# Substitutions in a minibinder against adenylate kinase

The target is adenylate kinase from unclassified candidate division Zixibacteria.

Target sequence: MKLILIGPPGSGKGTQARLLSKKLKIPHISTGDILREVVKNKTQLGQEAQAYMEKGELVPDNVIIEIIKERVSRPDCEKGYIFDGFPRTLTQAQMLDKIFKEKNKELDLVIQFKISDESLTKRLSGRLICSKCGADYNLYFKPPRVGDICDRCGGKLLPRQDDKKNVVINRLKVFKNQTKPLVNYYQKQAKIKDIDADKKSENLNQELLQLIDAEVNPNGLPEKQSFPAESAEE

Starting binder: QEEEEEEEKRQKLIKKLLGYIRFYDPGYEEEYLAFAKKMTYEELEELESAILDAESDEEFDNLLEYYSDYILEYRKKQ

Modelled complex:
């Protein structure tokens, strides 16, 4: 099962990617995972990409795609994977499709997280952000276990400023403009499905699992083999 | 010479983190440079560690929002 998640900041995409990875037992491959590989890995490709970054330069798409190709060739990706933050451009999407074609594989589904500007701005109420890792919480929808302390890394949580609504709206506009060619590309392939992200995380996760199951088993029969039985972390 | 070496290290780290920012989202470049030029070397090291620990694009966005607010708003009130 090969999935791509597309969604603006605050849509819950990252949370759902982690939940799907755990339930489907397939890797969550985020932009951060690739960055950590580049910084910590001593491969020639990693060192090449790091050289661009140390100069403050954009890593060329051909270098990024070779790193992705190596990553998805690993044994933990045999049953599938979930891309989060990649591809970001039409060029990257086209290069990714070439990798699938070379491996006699096919992208299974692109899931677009749809959320209204109104709902995004409402999520600012009660929001807390971790200073160390960027994990976010909401006092009402996703509270931390202990006060103002991050559950993941122990960092301090800081309340979001209310006067930042215009910044969030502008960032959403930038996201939509940047992803429009990407969305159109996958729409033409009939690979994209929209999901309403204006719901609680558990309900959103169940709808995602149903959407994924429908893609693997289009005749409506329960598919016991639609998800990996073995652990994805091996 | 010591001060020049420390400032050279700071500028080199600002440039390296610009590369990380462009890898995640080039649209943040201008905002990053605005707050990064006001950060100490130690604060930049904390940001580097936080960027490398971010598990999603949302967590990355949150980190940039946090540092922008902290450096440009909260710290200037001190």
């Amino acid at each position: 099962m090969k999935l791509i998640l597309i969604g603006p900041p605050g849509s819950g995409k990252g949370t759902q990617a982690r939940l799907l990875s755990k339930k489907l037992k397939i890797p969550h491959i985020s932009t951060g995972d690739i960055l950590r590989e580049v910084v910590k890995n001593k491969t020639q490709l990693g060192q090449e990409a790091q050289a661009y970054m140390e100069k403050g330069e954009l890593v060329p798409d051909n270098v990024i795609i070779e790193i992705i190709k190596e990553r998805v060739s690993r044994p933990d990706c045999e049953k599938g994977y979930i891309f989060d933050g990649f591809p970001r451009t039409l060029t990257q999407a086209q290069m990714l499709d070439k990798i699938f074609k070379e491996k006699n594989k096919e992208l299974d589904l692109v899931i677009q997280f749809k959320i209204s500007d109104e709902s995004l701005t409402k999520r600012l109420s009660g929001r807390l952000i971790c200073s160390k890792c960027g994990a976010d919480y909401n006092l009402y929808f996703k509270p931390p276990r202990v006060g103002d302390i991050c559950d993941r890394c122990g960092g301090k949580l800081l309340p979001r400023q209310d006067d930042k609504k215009n910044v969030v709206i502008n960032r959403l506009k930038v996201f939509k403009n940047q992803t429009k060619p990407l969305v159109n590309y996958y729409q033409k392939q009939a690979k994209i499905k929209d999901i309403d992200a204006d719901k609680k995380s558990e309900n959103l996760n169940q709808e995602l699992l149903q959407l994924i199951d429908a893609e693997v088993n289009p005749n409506g029969l329960p598919e016991k083999q639609s998800f990996p039985a073995e652990s994805a972390e091996e | 010479q010591e001060e020049e070496e420390e400032e050279e290290k700071r500028q080199k780290l600002i440039k390296k983190l610009l590369g990380y920012i462009r890898f995640y989202d080039p649209g943040y470049e201008e905002e990053y440079l605005a707050f990064a030029k006001k950060m100490t070397y130690e604060e930049l090291e904390e940001l580097e560690s936080a960027i490398l620990d971010a598990e999603s694009d949302e967590e990355f966005d949150n980190l940039l929002e946090y540092y922008s607010d902290y450096i440009l708003e909260y710290r200037k009130k001190q």

All structures and binding outcomes here come from computation, not measurement.

## 1. Arg22Lys + Ala54Val

Binder Arg22 hydrogen-bonds to the target's Gly56 backbone and touches its Leu58; binder Ala54's backbone bonds to target Arg36. Does Arg22Lys + Ala54Val bind more tightly or more loosely than the start?

Prediction: More tightly, making it the best design so far. Both bonds persist, and Lys22 also reaches target Glu57, which may help.

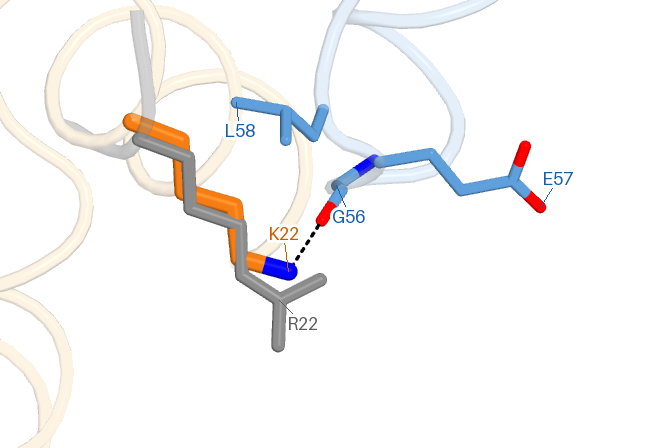
Arg22Lys, old side chain gray and new orange, with target Gly56, Glu57 and Leu58 in blue. In every panel, a dashed line is a polar contact in that particular model; the description keeps to bonds found in a majority of the models.

## 2. Tyr24Leu + Ser56Asp

Binder Tyr24 rests against target Thr31 and Leu35, while Ser56 grazes target Arg18. Is binding lost with Tyr24Leu + Ser56Asp?

Prediction: No, it improves, and both substitutions carry forward. Leu24 keeps those contacts. Asp56 meets target Gly14 and forms a salt bridge with Arg18, a plausible source of the gain.

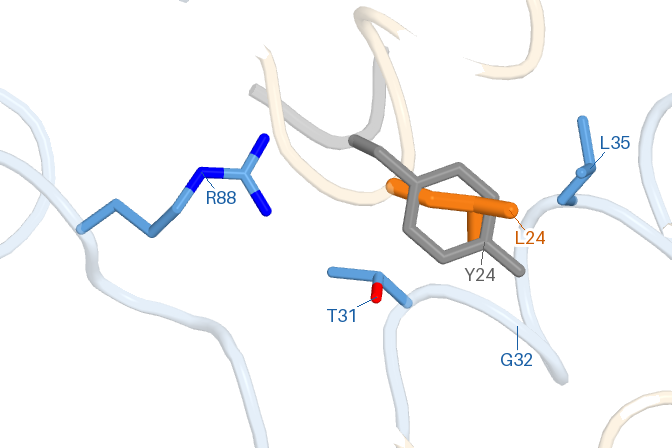
Tyr24Leu beside target Thr31, Leu35 and Arg88.

## 3. Gly27Ser + Asp61Phe + Asp69Thr

Binder Gly27 has no steady partner, Asp61 touches target Pro9 and pairs with Arg171, and Asp69 brushes target Arg160. What does Gly27Ser + Asp61Phe + Asp69Thr do to affinity?

Prediction: It raises it, giving a new best design so far. Phe61 nestles among target Pro9, Leu124, Val167, Val168 and Arg171, while Ser27 and Thr69 hydrogen-bond to target Arg171 and Arg127, respectively. The largely nonpolar patch probably suits a ring better than a charge, though any of the three may contribute.

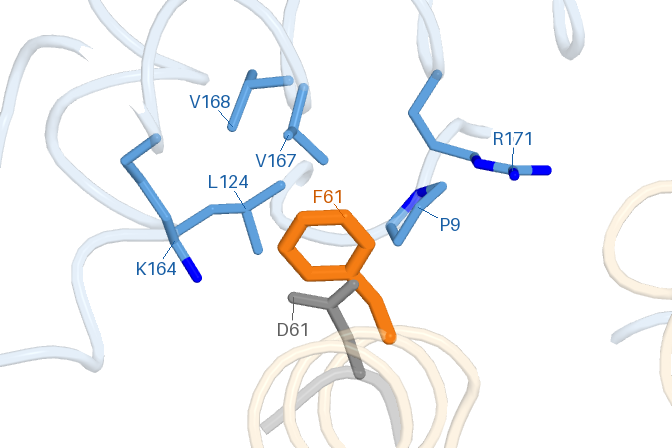
Asp61Phe among target Pro9, Leu124, Val167, Val168 and Arg171.

## 4. Asp56Glu + Asn62Pro + Leu63Val

Binder Asp56 pairs with target Arg18, Asn62 hydrogen-bonds to target Lys164, and Leu63 touches target Phe141. Does Asp56Glu + Asn62Pro + Leu63Val make a better or worse binder?

Prediction: A worse one, so it is dropped. Glu56 keeps the bridge, but Pro62 trades the hydrogen bond for contact with target Phe141, and Val63 disengages. Proline may also strain the binder's fourth helix.

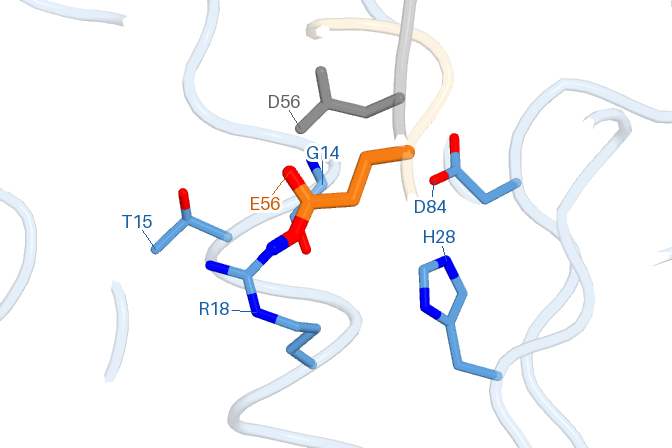
Asp56Glu near target Gly14 and Arg18.

## 5. Lys16Leu + Leu18Ala + Tyr28Arg

Binder Lys16, Leu18 and Tyr28 touch target Glu54, Gly56 and Arg171, respectively. Is Lys16Leu + Leu18Ala + Tyr28Arg affinity-enhancing, affinity-reducing or neutral?

Prediction: Strongly affinity-reducing. The binder shifts: Leu16 adds target Met53, Ala18 scarcely reaches Gly56, and Arg28 moves to target Pro9, perhaps repelled by Arg171.

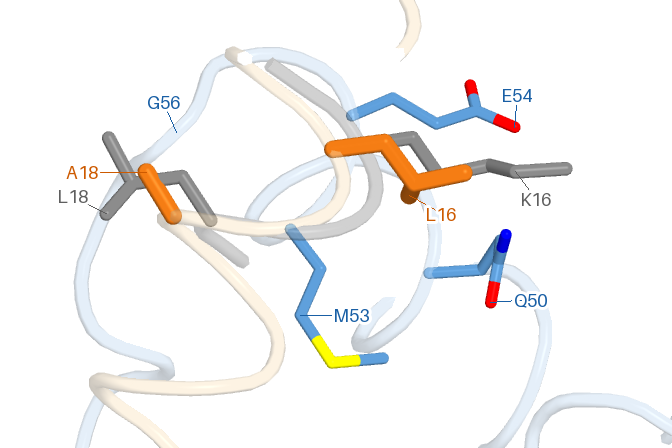
Lys16Leu and Leu18Ala near target Met53, Glu54 and Gly56.

## 6. Leu52Glu + Leu63Trp

Binder Leu52 lies against target Leu35 and Val39, and Leu63 against target Phe141. How does Leu52Glu + Leu63Trp change affinity?

Prediction: It probably lowers it sharply. Glu52 only skims target Arg36 and Val39, and Trp63 finds no lasting contact. A carboxylate likely suits leucine's greasy site poorly.

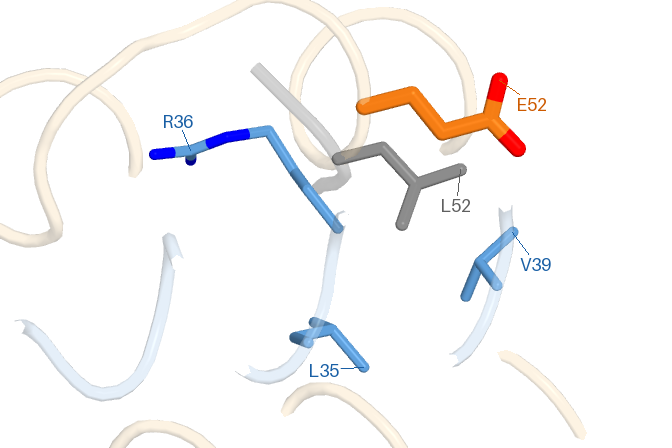
Leu52Glu beside target Leu35, Arg36 and Val39.

## 7. Lys16Tyr + Glu59Ile + Tyr66Ser

Binder Lys16 touches target Glu54, Glu59 grazes target Phe141, and Tyr66 covers target Asn138 and Phe141. Does Lys16Tyr + Glu59Ile + Tyr66Ser tighten or loosen binding?

Prediction: It loosens it greatly, and the binder moves. Tyr16 retains its partner, Ile59 has none, and Ser66 merely brushes target Ile129. Losing the ring at 66 is a plausible cause.

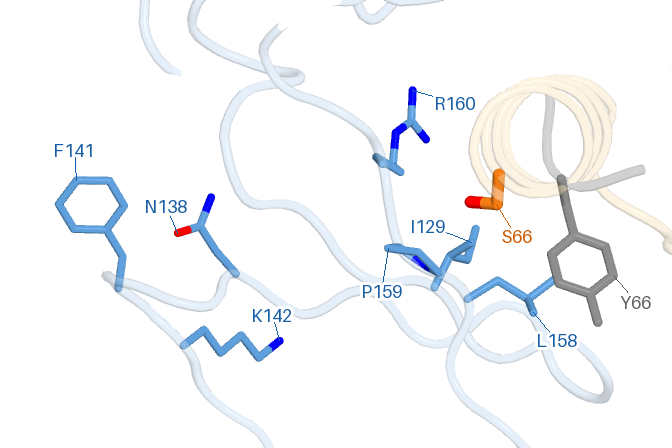
Tyr66Ser with target Ile129, Asn138 and Phe141.

## 8. Val54Asp + Thr69Asp

Binder Val54's backbone bonds to target Arg36, and Thr69 bonds to target Arg127. Is binding lost with Val54Asp + Thr69Asp?

Prediction: Yes, it declines. Asp54 keeps the backbone bond, while Asp69 leaves Arg127 for a salt bridge with target Arg160. The binder repositions and its Leu52 parts from target Leu35, which may outweigh the new bridge.

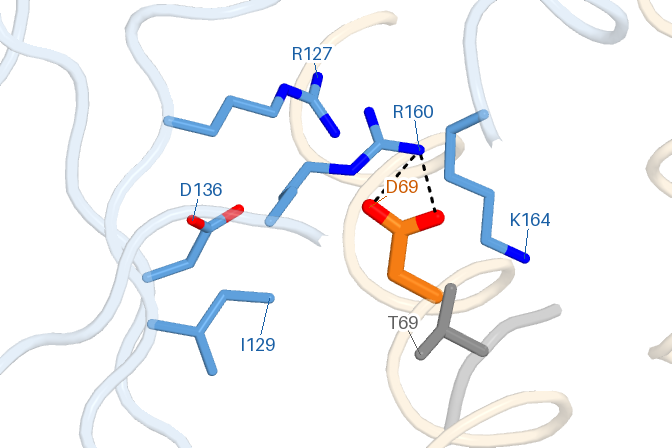
Thr69Asp near target Arg127, Arg160 and Lys164.

## 9. Asp25Ser + Glu55Met

Binder Asp25 lightly touches target Arg171 and Gln178, and Glu55 pairs with target Arg18. What does Asp25Ser + Glu55Met do to affinity?

Prediction: It lowers it. Ser25 makes no steady contact, and Met55 exchanges the salt bridge for a backbone bond to target Ser30. Removing two acids near arginines probably weakens electrostatic attraction.

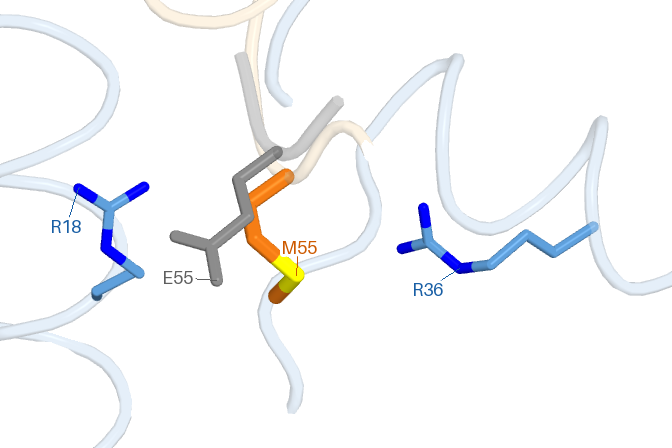
Glu55Met with target Arg18 and Arg36.

## 10. Gly19Ser + Asp25Asn + Glu58Lys

Binder Gly19 skims target Met53, Gly56 and Glu57, Asp25 grazes target Arg171, and Glu58 touches target Gly10 and Leu124. Is Gly19Ser + Asp25Asn + Glu58Lys a better or worse binder?

Prediction: Worse. Ser19 bonds to the target's Glu57 backbone and Lys58 to its Tyr140, but binder Asn25, Lys16 and Leu18 lose contacts. A side chain at 19 may unseat the first helix.

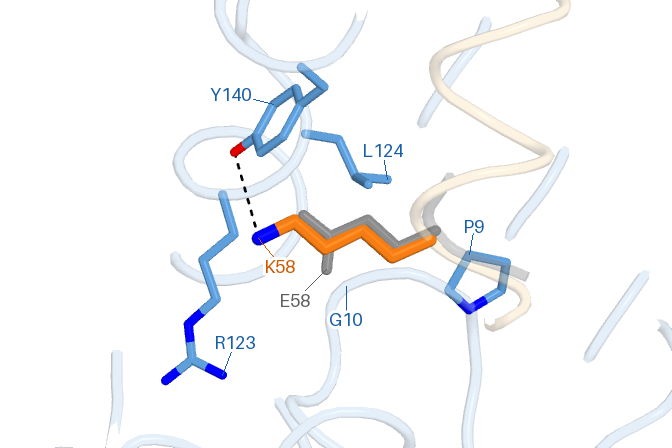
Glu58Lys near target Gly10, Leu124 and Tyr140.

## 11. Gly19Trp + Glu73Gln

Binder Gly19 sits just within reach of target Met53, and Glu73 pairs with target Arg160 near Asp163. Does Gly19Trp + Glu73Gln enhance, reduce or preserve affinity?

Prediction: It reduces it greatly. Trp19 reaches nonpolar target residues including Leu35, Met53 and Ile64, yet binder Lys15, Lys16 and Leu18 lose contacts, and Gln73 forms no bridge. The bulky ring may displace its neighbors.

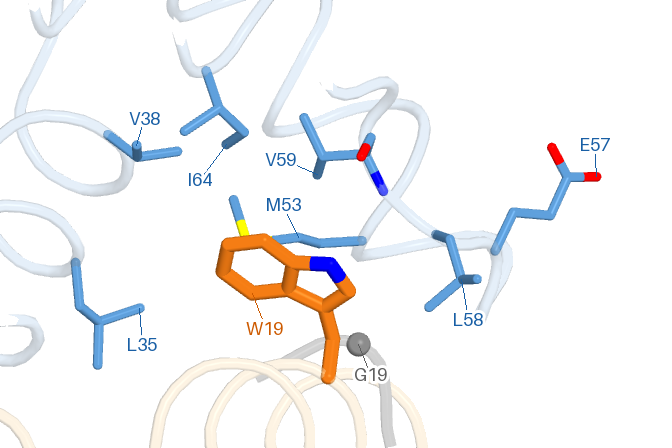
Gly19Trp among target Leu35, Met53, Val59 and Ile64.

## 12. Lys15Met + Glu58Asp

Binder Lys15 touches target Glu54 and Lys55 and bonds backbone to backbone with Gly56; binder Glu58 meets target Gly10 and Leu124. How does Lys15Met + Glu58Asp change affinity?

Prediction: Probably very little, and the mutant is not kept. Met15 preserves the backbone bond, and Asp58 bonds to the target's Gly10 backbone, perhaps offsetting lost packing.

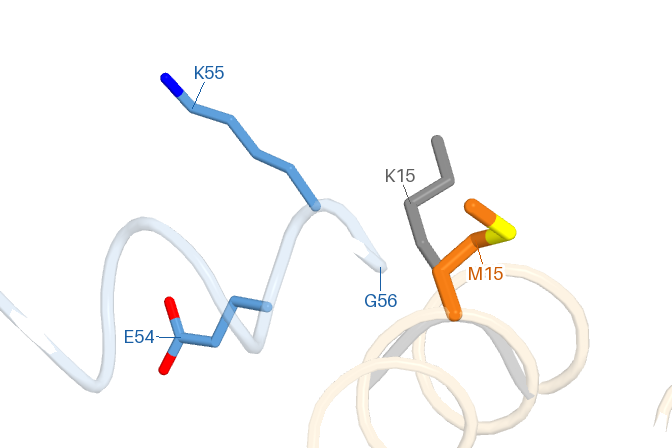
Lys15Met beside target Glu54, Lys55 and Gly56.

## 13. Phe23Arg + Leu52Trp

Binder Phe23 sits among target Ile34, Leu35, Met53 and Val59, with Leu52 against target Leu35 and Val39. Does Phe23Arg + Leu52Trp bind more tightly or more loosely?

Prediction: Far more loosely. Arg23 touches target Met53 and Ile64 but approaches Arg88, while Trp52 loses target Leu35. A positive charge in a nonpolar pocket, beside another arginine, is probably costly.

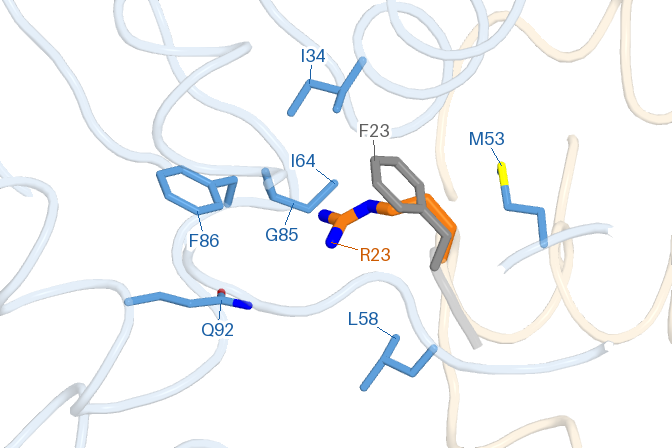
Phe23Arg with target Ile34, Met53 and Ile64.

## 14. Glu58Asn + Leu63Phe

Binder Glu58 contacts target Gly10 and Leu124, and Leu63 contacts target Phe141. Is binding lost with Glu58Asn + Leu63Phe?

Prediction: Yes, it declines steeply. The binder settles differently, with Asn58 just grazing target Gly14 and Phe63 against target Lys132, Cys133 and Gly134. Lost charge or added bulk could be responsible.

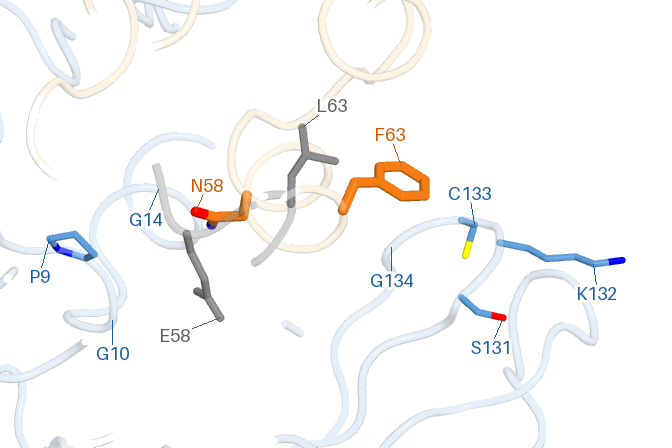
Leu63Phe and Glu58Asn with target Gly10, Gly14, Lys132 and Cys133.

## 15. Leu63Ile + Thr69Glu

Binder Leu63 leans on target Phe141, and Thr69 hydrogen-bonds to target Arg127. What does Leu63Ile + Thr69Glu do to affinity?

Prediction: Nothing meaningful, so the best design so far stands. Ile63 brushes target Gly134 and Glu69 touches target Lys164, suggesting that neither former contact is essential.

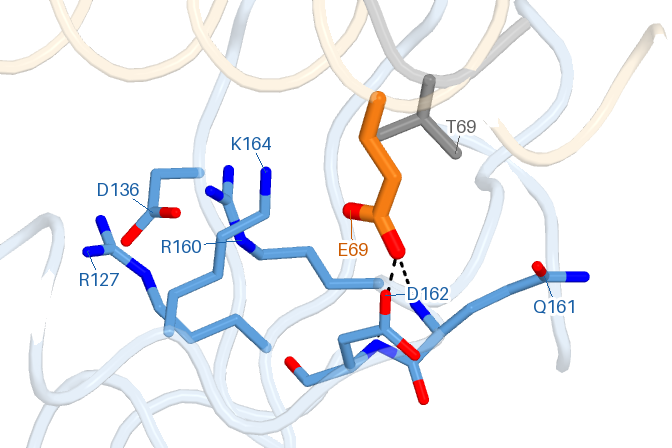
Thr69Glu near target Arg127 and Lys164.

## 16. Phe23Trp + Thr69Tyr

Binder Phe23 occupies the pocket around target Met53, and Thr69 bonds to target Arg127. Does Phe23Trp + Thr69Tyr make a better or worse binder?

Prediction: Neither; it is comparable and is not kept. Trp23 stays in the pocket and bonds to the target's Thr31 backbone, while Tyr69 lies against target Arg127, Asp136 and Arg160. The pocket apparently accepts either aromatic.

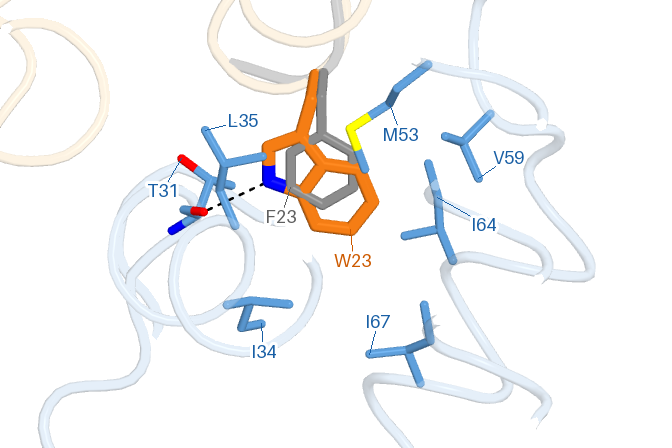
Phe23Trp among target Thr31, Ile34, Leu35 and Met53.

## 17. Lys15Met + Glu58Asp + Asn62Glu

Binder Lys15 bonds to target Gly56, Glu58 touches target Gly10 and Leu124, and Asn62 bonds to target Lys164. Is Lys15Met + Glu58Asp + Asn62Glu affinity-enhancing, affinity-reducing or neutral?

Prediction: Neutral. Met15 and Asp58 behave as in mutant 12, while Glu62 bonds to target Asn138 and touches Tyr140, apparently an even exchange.

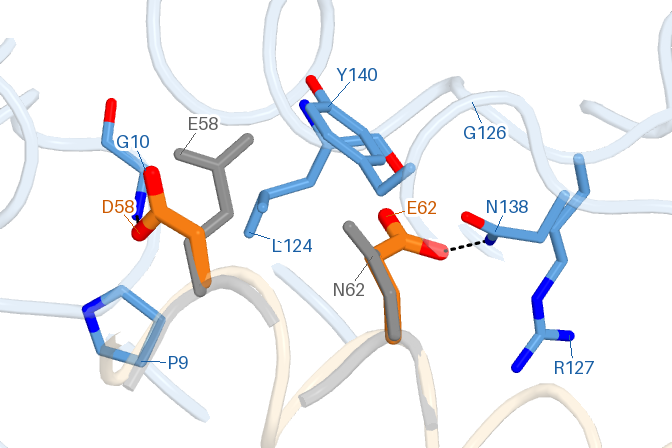
Asn62Glu and Glu58Asp with target Gly10, Asn138 and Tyr140.

## What does this target want from a binder?

The best design overall is mutant 3, predicted to bind far better than the start. It carries Arg22Lys + Tyr24Leu + Gly27Ser + Ala54Val + Ser56Asp + Asp61Phe + Asp69Thr.

Final binder: QEEEEEEEKRQKLIKKLLGYIKFLDPSYEEEYLAFAKKMTYEELEELESAILDVEDDEEFFNLLEYYSTYILEYRKKQ

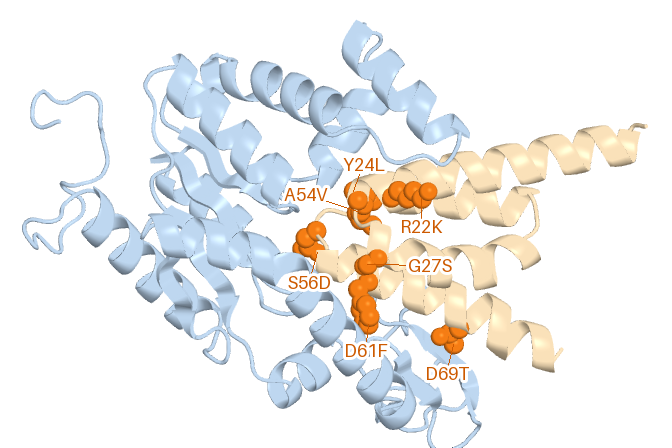
The final complex, target pale blue and binder pale orange, with substituted side chains as orange spheres.

Since substitutions come in groups, individual roles are inferred. The predictions favor two nonpolar anchors. One is an aromatic at binder position 23, supported by Tyr20, Leu24 and Leu52, on the surface around target Leu35 and Met53. The other is binder Phe61 against target Pro9, Leu124, Val167 and Val168.

Around these, they favor binder acids at 55 and 56 facing target Arg18, an acid at 58 near target Gly10, Ser27 and Tyr28 beside target Arg171, and Tyr66 on target Phe141. Glycine at binder 19 seems to let the first helix lie close to target Gly56. Binder positions 15, 62 and 69 tolerate some variety.

The predictions disfavor mutants with charge at binder 23 or 52, bulk at 19, arginine at 28, proline at 62 or aromatics at 63, even when new contacts form.